Student: The target is an archaeal muconolactone Delta-isomerase, with the sequence MKFLILWSFKKIALTPDLVRAVLDMRAYAKRLKDDGKLEVHYHIVGRHGGAWILNVESNEELENLIAGMPVYNYAEYEIYPLTEMR

The starting nanobody, numbered sequentially like the target, is QVQLQESGGGLVQAGGSLRLSCAASGSISGMDGLGWYRQAPGKQRELVAVIIDGETLYADSVKGRFTISRDNAKNTVYLQMDSLRPEDTAVYYCNAETVSRGRALYWGQGTQVTVSS

Modelled complex:
């Protein structure tokens, strides 16, 4: 099952904890990519956020991977389920 | 190990501009985060601006007035400070952080910026 995730930072104060969470995203993304769960990821031009395509087995796995993002508490998420065009 | 050295501080009138430089002893292209902090007398050190993965983030108090940038060829991070105010008076510190090659955090020794009214 594939999902497009658009995420962006909430309007919050710039803090060292936010910086650390952002820095930890690279390692998280690499781990998900190595596990075949993160297919592609891009920075969204002109926004503080990203576009990720997650490849998961269930909605529960999807929720666990999103909740596991280091920036989870600092960002807002839009979730779009994807299927192949026929 | 990376050593960081700030320069470009000084005394300036309100409304003026300064450009701070942070020269690194090694390559900054491998750093995951590059930032500027400041500490005013009697206050806690605060984050001013940061570059992470090519994205820049700013404290609300400096947004639209300060610009962080980097020059990888010169191993230097910059803070362009425009429309300076007396409340910008502080010691400014640069830092660099890596996570991808083991977590390490490097700080400069600071440069004084004084904005007179």
């Amino acid at each position: 099952m594939k999902f497009l995730i658009l995420w962006s930072f909430k309007k919050i104060a710039l803090t060292p904890d936010l910086v650390r969470a952002v820095l930890d995203m690279r390692a998280y993304a690499k781990r998900l990519k190595d596990d075949g769960k993160l297919e592609v990821h891009y920075h969204i031009v002109g926004r503080h956020g990203g576009a990720w395509i997650l490849n998961v087995e269930s909605n529960e796995e999807l929720e666990n991977l999103i909740a596991g993002m280091p920036v989870y508490n600092y960002a807002e998420y839009e979730i779009y389920p994807l299927t192949e065009m026929r | 190990q990376v050593q960081l050295q700030e320069s470009g501080g000084g005394l300036v009138q309100a409304g003026g501009s300064l450009r701070l430089s942070c020269a690194a002893s090694g390559s900054i292209s491998g750093m995951d985060g590059l930032g500027w902090y400041r500490q005013a007398p009697g206050k806690q050190r605060e984050l001013v601006a940061v570059i992470i993965d090519g994205e820049t983030l700013y404290a609300d108090s400096v947004k639209g007035r300060f610009t962080i940038s980097r020059d990888n060829a010169k191993n230097t991070v910059y803070l362009q400070m425009d429309s300076l105010r007396p409340e910008d008076t502080a010691v400014y510190y640069c830092n660099a952080e890596t996570v991808s090659r083991g977590r390490a955090l490097y700080w400069g020794q600071g440069t004084q910026v004084t904005v007179s009214s």

Tutor: All structures and outcomes here are predictions, with no measured affinities behind them.

Student: What does Y to K at position 58 of the binder do?

Tutor: Predicted affinity is about the same, so the starting design remains the incumbent, the best so far. This CDR2 tyrosine only grazes target L14, and lysine merely grazes L14 and H48. Nearby contacts reshuffle without a net gain.

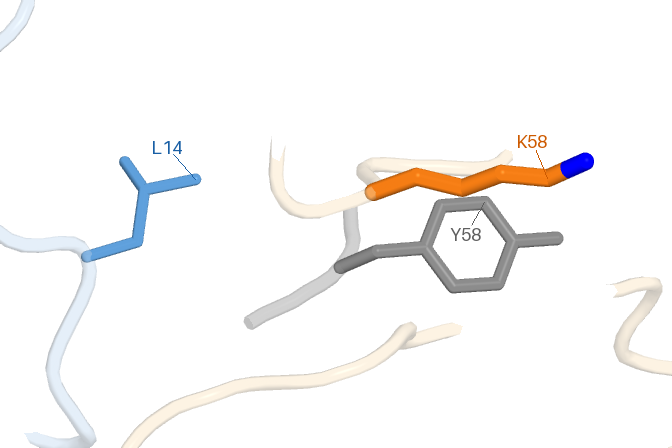
Y to K at position 58 beside target L14, with the old side chain gray, the new one orange and target residues blue. Dashes in these pictures mark polar contacts in a single prediction; the text follows the consensus of the predictions, so the two can differ.

Student: And D to Y at position 32, in CDR1?

Tutor: That is expected to reduce affinity greatly and is discarded. The aspartate forms a salt bridge with target R26. With tyrosine, no reliable binding arrangement emerges, so there are no new contacts to explain the drop.

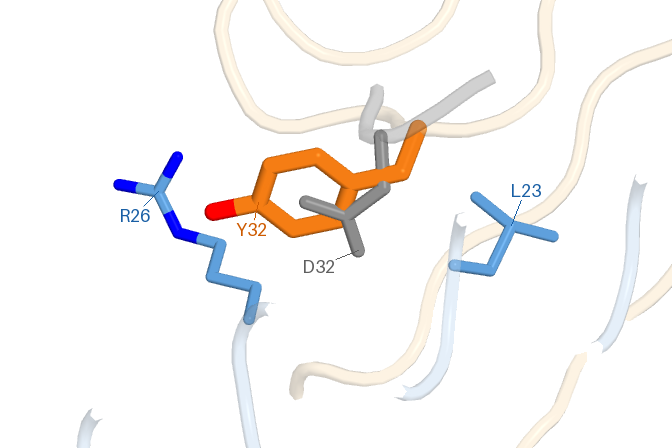
D to Y at position 32, near target L23 and R26.

Student: What about D to Y at position 53, in CDR2?

Tutor: It gives a better predicted binder, the new incumbent. Aspartate pairs with target R26, whereas tyrosine lies against L23 and R26 and hydrogen-bonds to the L23 backbone. Binder D32 also loses its bridge to R26, so covering this helix with a ring appears worth more than both charge pairs.

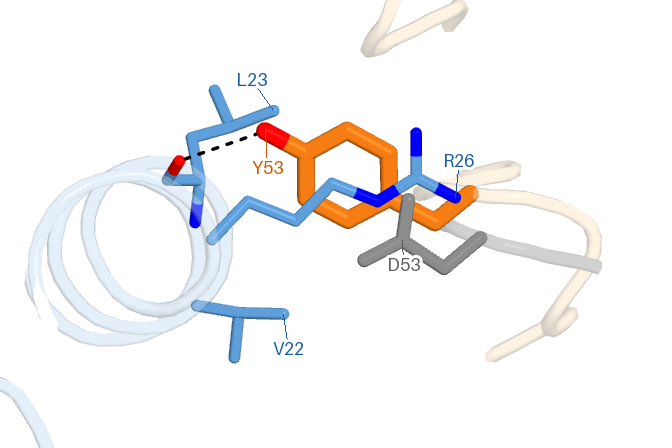
D to Y at position 53, with target V22, L23 and R26.

Student: Suppose one step combines G to S at position 33 and L to E at position 105.

Tutor: The pair is expected to enhance affinity, and both changes are carried forward. In CDR1, glycine brushes target L23, while serine brushes V19 too. Neither residue at 105, in CDR3, makes lasting target contact. Binder Y53 now reaches target V22, but neither change can be credited alone.

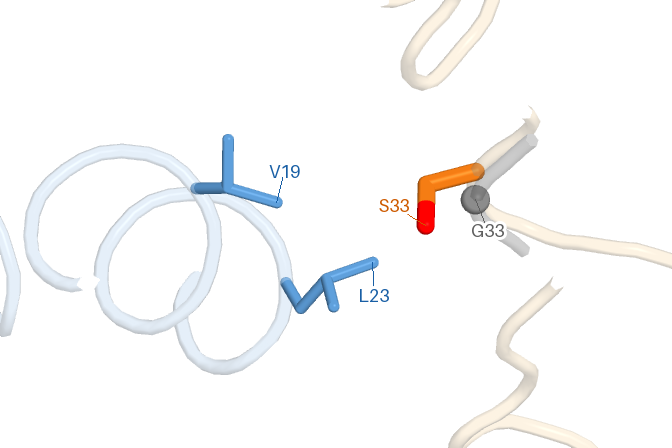
G to S at position 33, with target V19 and L23.

Student: How do L to V at position 57 and R to T at position 103 fare?

Tutor: They make a much poorer predicted binder, so the incumbent stays. In CDR2, leucine touches target L14 and H48, but the shorter valine reaches only L14. In CDR3, threonine removes a positive charge near target R20 and hardly touches that residue. Lost packing may outweigh any relief from repulsion, though the effects cannot be separated.

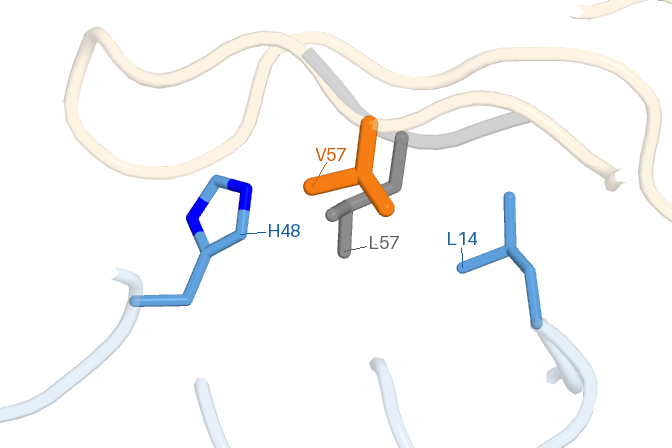
L to V at position 57, with target L14 and H48.

Student: What happens with Y to E at position 53?

Tutor: Predicted affinity falls, and tyrosine stays. Glutamate and binder D32 both form salt bridges with target R26, but the ring's packing on V22, L23 and R26 disappears, along with its hydrogen bond. Matching the arginine's charge seems insufficient compensation.

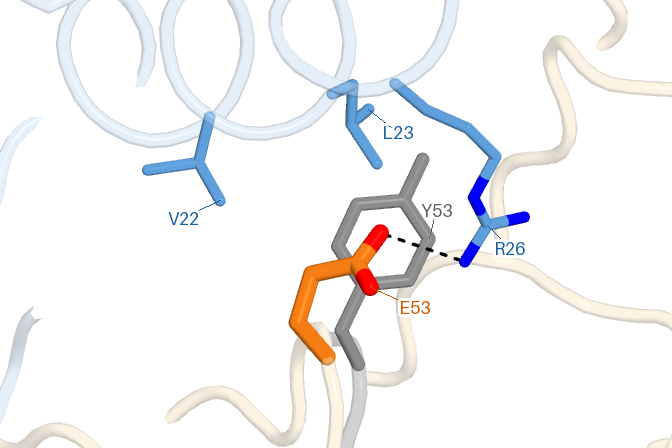
Y to E at position 53, with target V22, L23 and R26.

Student: And Y to G at position 53?

Tutor: This is also expected to reduce affinity and is rejected. Glycine has no side chain to cover the helix. Binder S33 settles against target L23, and binder D32 and E97 pair with R26 and R20 respectively, apparently without making up for the ring.

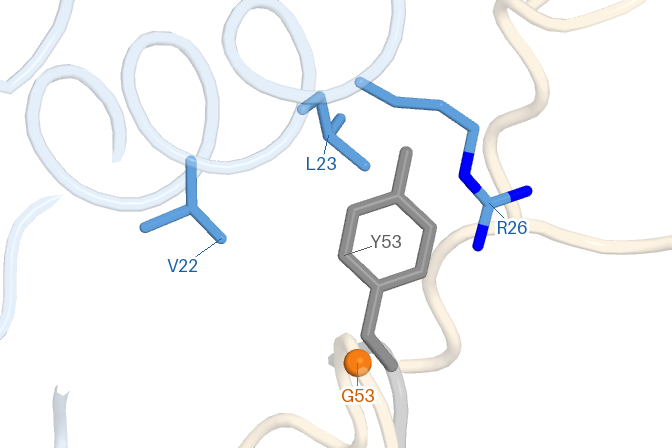
Y to G at position 53, with target V22, L23 and R26.

Student: Take Y to D at position 53 with V to L at position 99.

Tutor: The result is a poorer predicted binder, and neither is kept. Aspartate trades the ring's contacts for a salt bridge to target R26, while leucine in CDR3 rests on L23 as valine does. The earlier single changes point to the missing ring, leaving leucine's own effect unknown.

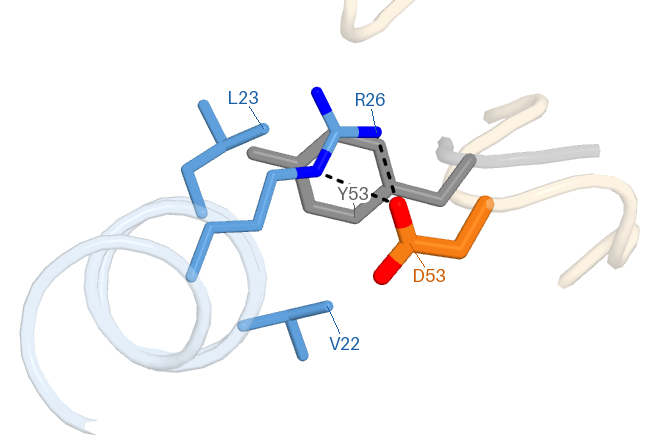
Y to D at position 53, with target V22, L23 and R26.

Student: What of D to N at position 32 plus S to H at position 33?

Tutor: Affinity is expected to drop, so the incumbent holds. Either residue at 32 only skims target L23. Histidine presses on V19 and L23 more than serine does, but binder V99 loses its contact with L23. The larger side chain may crowd its neighbor, although the asparagine could also matter.

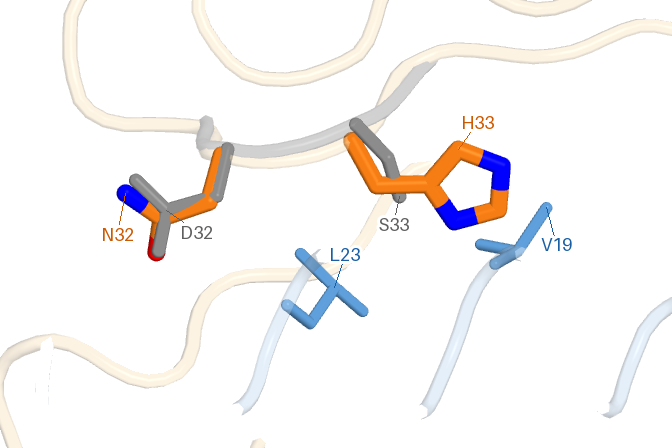
S to H at position 33 and D to N at position 32, with target V19 and L23.

Student: How about S to R at position 33 and V to Y at position 99?

Tutor: Together they are expected to reduce affinity sharply, and both are dropped. Arginine forms a salt bridge with target D24 but sits against the similarly charged R20. Tyrosine gives up valine's contact with L23 to touch P70 and hydrogen-bond to D24. The binder shifts, its V50 leaving target L14 and V19 and its E97 leaving L23. The new polar contacts seem to come at the expense of hydrophobic fit.

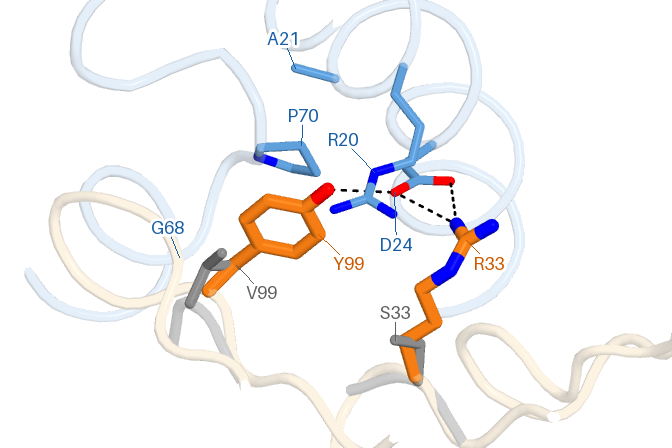
V to Y at position 99 and S to R at position 33, with the old binder overlaid on the new pose, near target R20, D24 and P70.

Student: Within CDR2, what about I to F at position 52 and T to N at position 56?

Tutor: That is a poorer predicted binder and goes no further. Isoleucine fits against target V19, V22 and L23, while phenylalanine misses L23. At 56, both residues only graze target H48. A flat ring may suit the helix less well at 52, but this step does not isolate it.

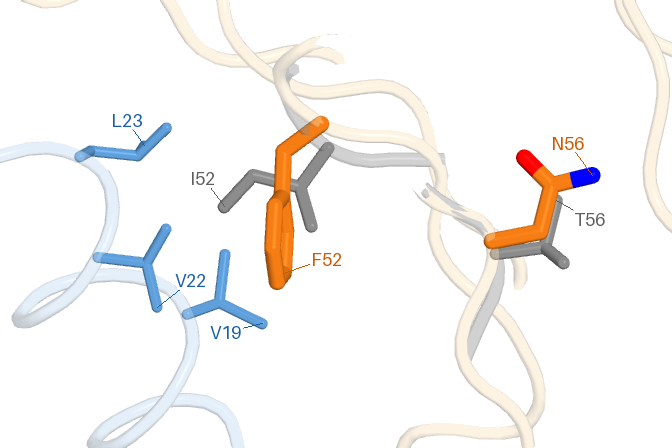
I to F at position 52 and T to N at position 56, with target V19, V22 and L23.

Student: What does L to F at position 57 do?

Tutor: It is expected to enhance affinity and joins the incumbent. Phenylalanine keeps leucine's contacts with target L14 and H48 and adds F9. The backbone of binder T56 also gains a hydrogen bond to H48. Some contacts elsewhere lapse, including binder V50 with target V19, but the ring plausibly fills this partly aromatic patch more completely.

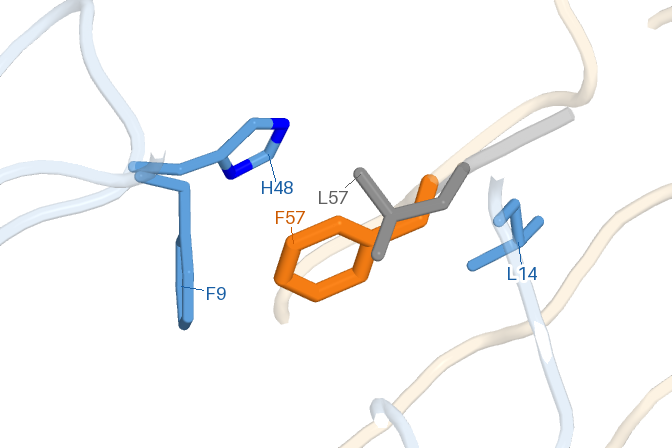
L to F at position 57, with target F9, L14 and H48.

Student: And T to V at position 56?

Tutor: Predicted affinity is essentially unchanged, so threonine remains. Both residues hydrogen-bond to target H48 through their backbone, which probably explains why the hydroxyl is dispensable.

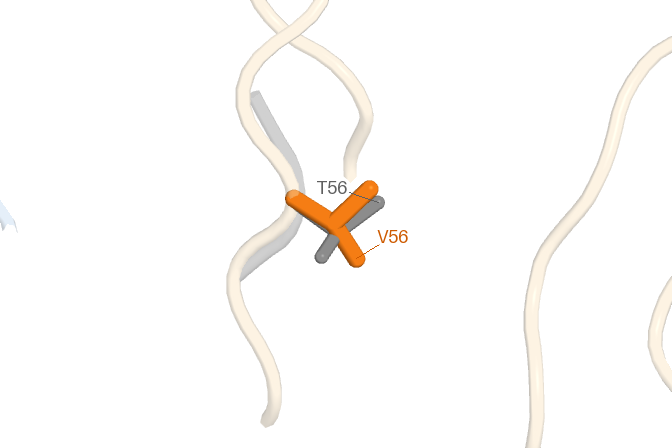
T to V at position 56, with no target residue close enough to be drawn.

Student: With F57 in the binder, what does Y to G at position 53 do?

Tutor: It again yields a poorer predicted binder and is set aside. The ring's contacts with target L23 and R26 vanish, and binder I52 loses L23 as well, though D32 regains its bridge to R26. The ring at 57 does not seem to make the one at 53 redundant.

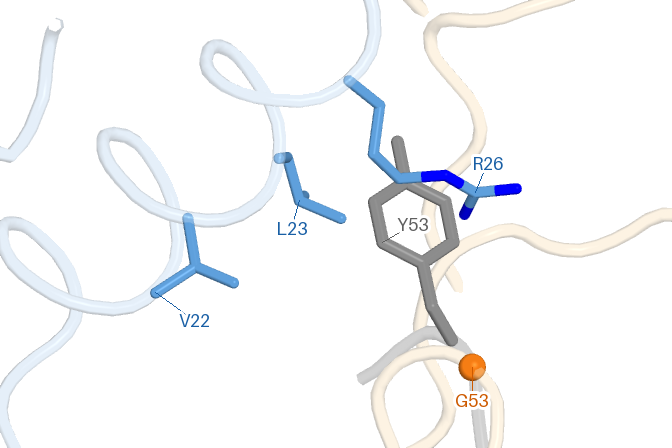
Y to G at position 53, with target V22, L23 and R26.

Student: Consider S to L at position 33 with E to D at position 97.

Tutor: A large loss of affinity is predicted, leaving the incumbent in place. Both original residues now rest on target L23. Leucine touches V19 instead, and the shorter aspartate in CDR3 has no stable contact. Binder E55 also switches its hydrogen bond from target H48 to H43. Uncovering L23 is a plausible cause, through either change or both.

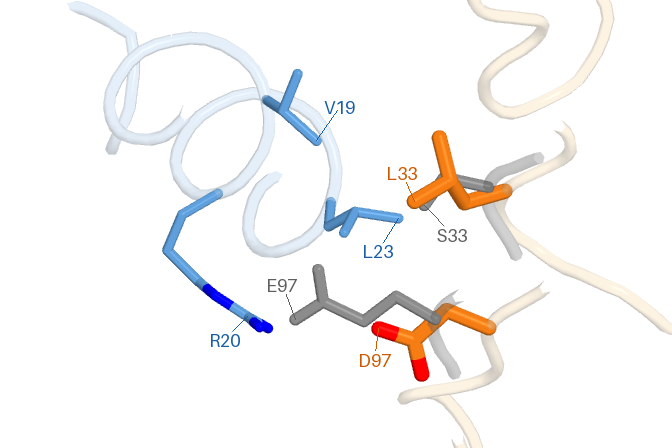
S to L at position 33 and E to D at position 97, with target V19, R20 and L23.

Student: What about F to D at position 57?

Tutor: That is expected to reduce affinity, so phenylalanine stays. Aspartate retains target L14 but loses F9 and H48, and binder E55 and T56 also lose contacts with H48. A small charged group appears ill suited to this largely nonpolar patch.

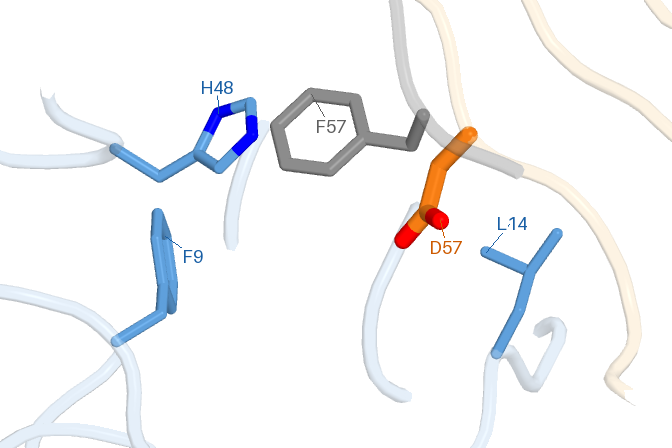
F to D at position 57, with target F9, L14 and H48.

Student: And Y to F at position 53?

Tutor: The two are comparable predicted binders, and tyrosine is retained. Phenylalanine still lies against target L23 and R26 but cannot hydrogen-bond to the L23 backbone. This suggests that the ring supplies most of the benefit.

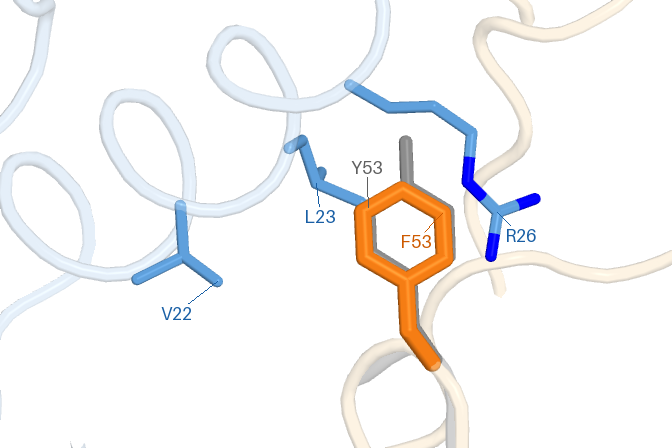
Y to F at position 53, with target V22, L23 and R26.

Student: What does I to L at position 52 do?

Tutor: It makes a poorer predicted binder, so isoleucine stays. Both touch target V19, V22 and L23, so the contacts do not explain the loss. Isoleucine's branching near the backbone may give a better fit.

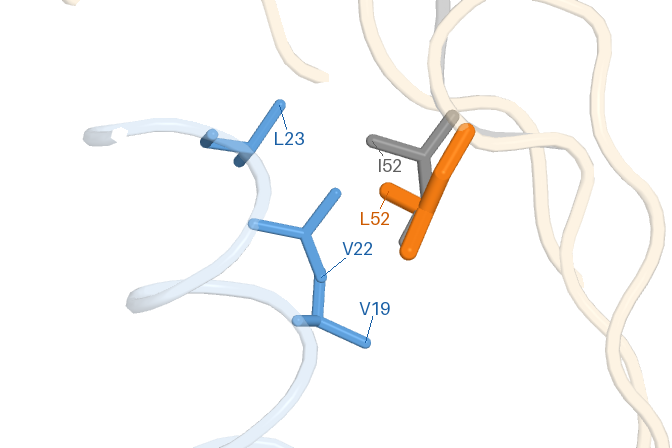
I to L at position 52, with target V19, V22 and L23.

Student: Which design is best overall?

Tutor: The incumbent, with G to S at position 33, D to Y at position 53, L to F at position 57 and L to E at position 105. It is a far better predicted binder than the start, with a moderately confident interface. Its sequence is QVQLQESGGGLVQAGGSLRLSCAASGSISGMDSLGWYRQAPGKQRELVAVIIYGETFYADSVKGRFTISRDNAKNTVYLQMDSLRPEDTAVYYCNAETVSRGRAEYWGQGTQVTVSS

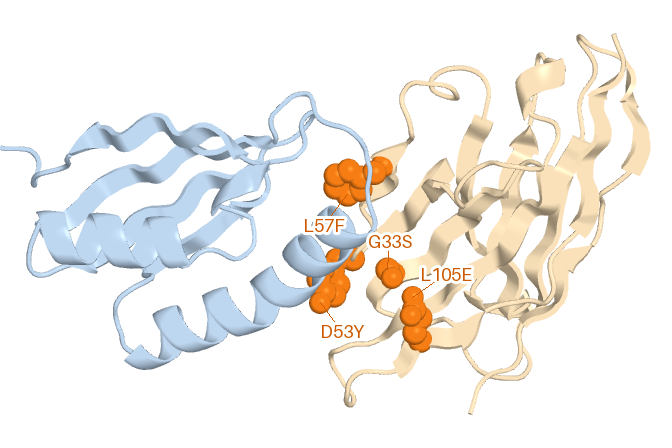
The final complex, with the target pale blue, the binder pale orange and changed side chains as orange spheres.

Student: So what does this target want from a binder?

Tutor: The predictions favor close packing on two patches. On the helix bearing target V19, V22, L23 and R26, they favor isoleucine at binder position 52 and an aromatic ring at 53, with S33, E97 and V99 also covering L23. Around target F9, L14 and H48, they favor phenylalanine at 57, supported by binder L47 and V50 on L14 and by hydrogen bonds to H48 from E55 and the backbone at 56. Binder R103 pairs with target D24, while positions 56 and 58 tolerate the single changes tried.

The predictions argue against tyrosine at 32, leucine at 52, aspartate at 57, and trading the ring at 53 for glycine or a salt bridge. Bulky residues at 33 also look unfavorable, though they appear only alongside other changes.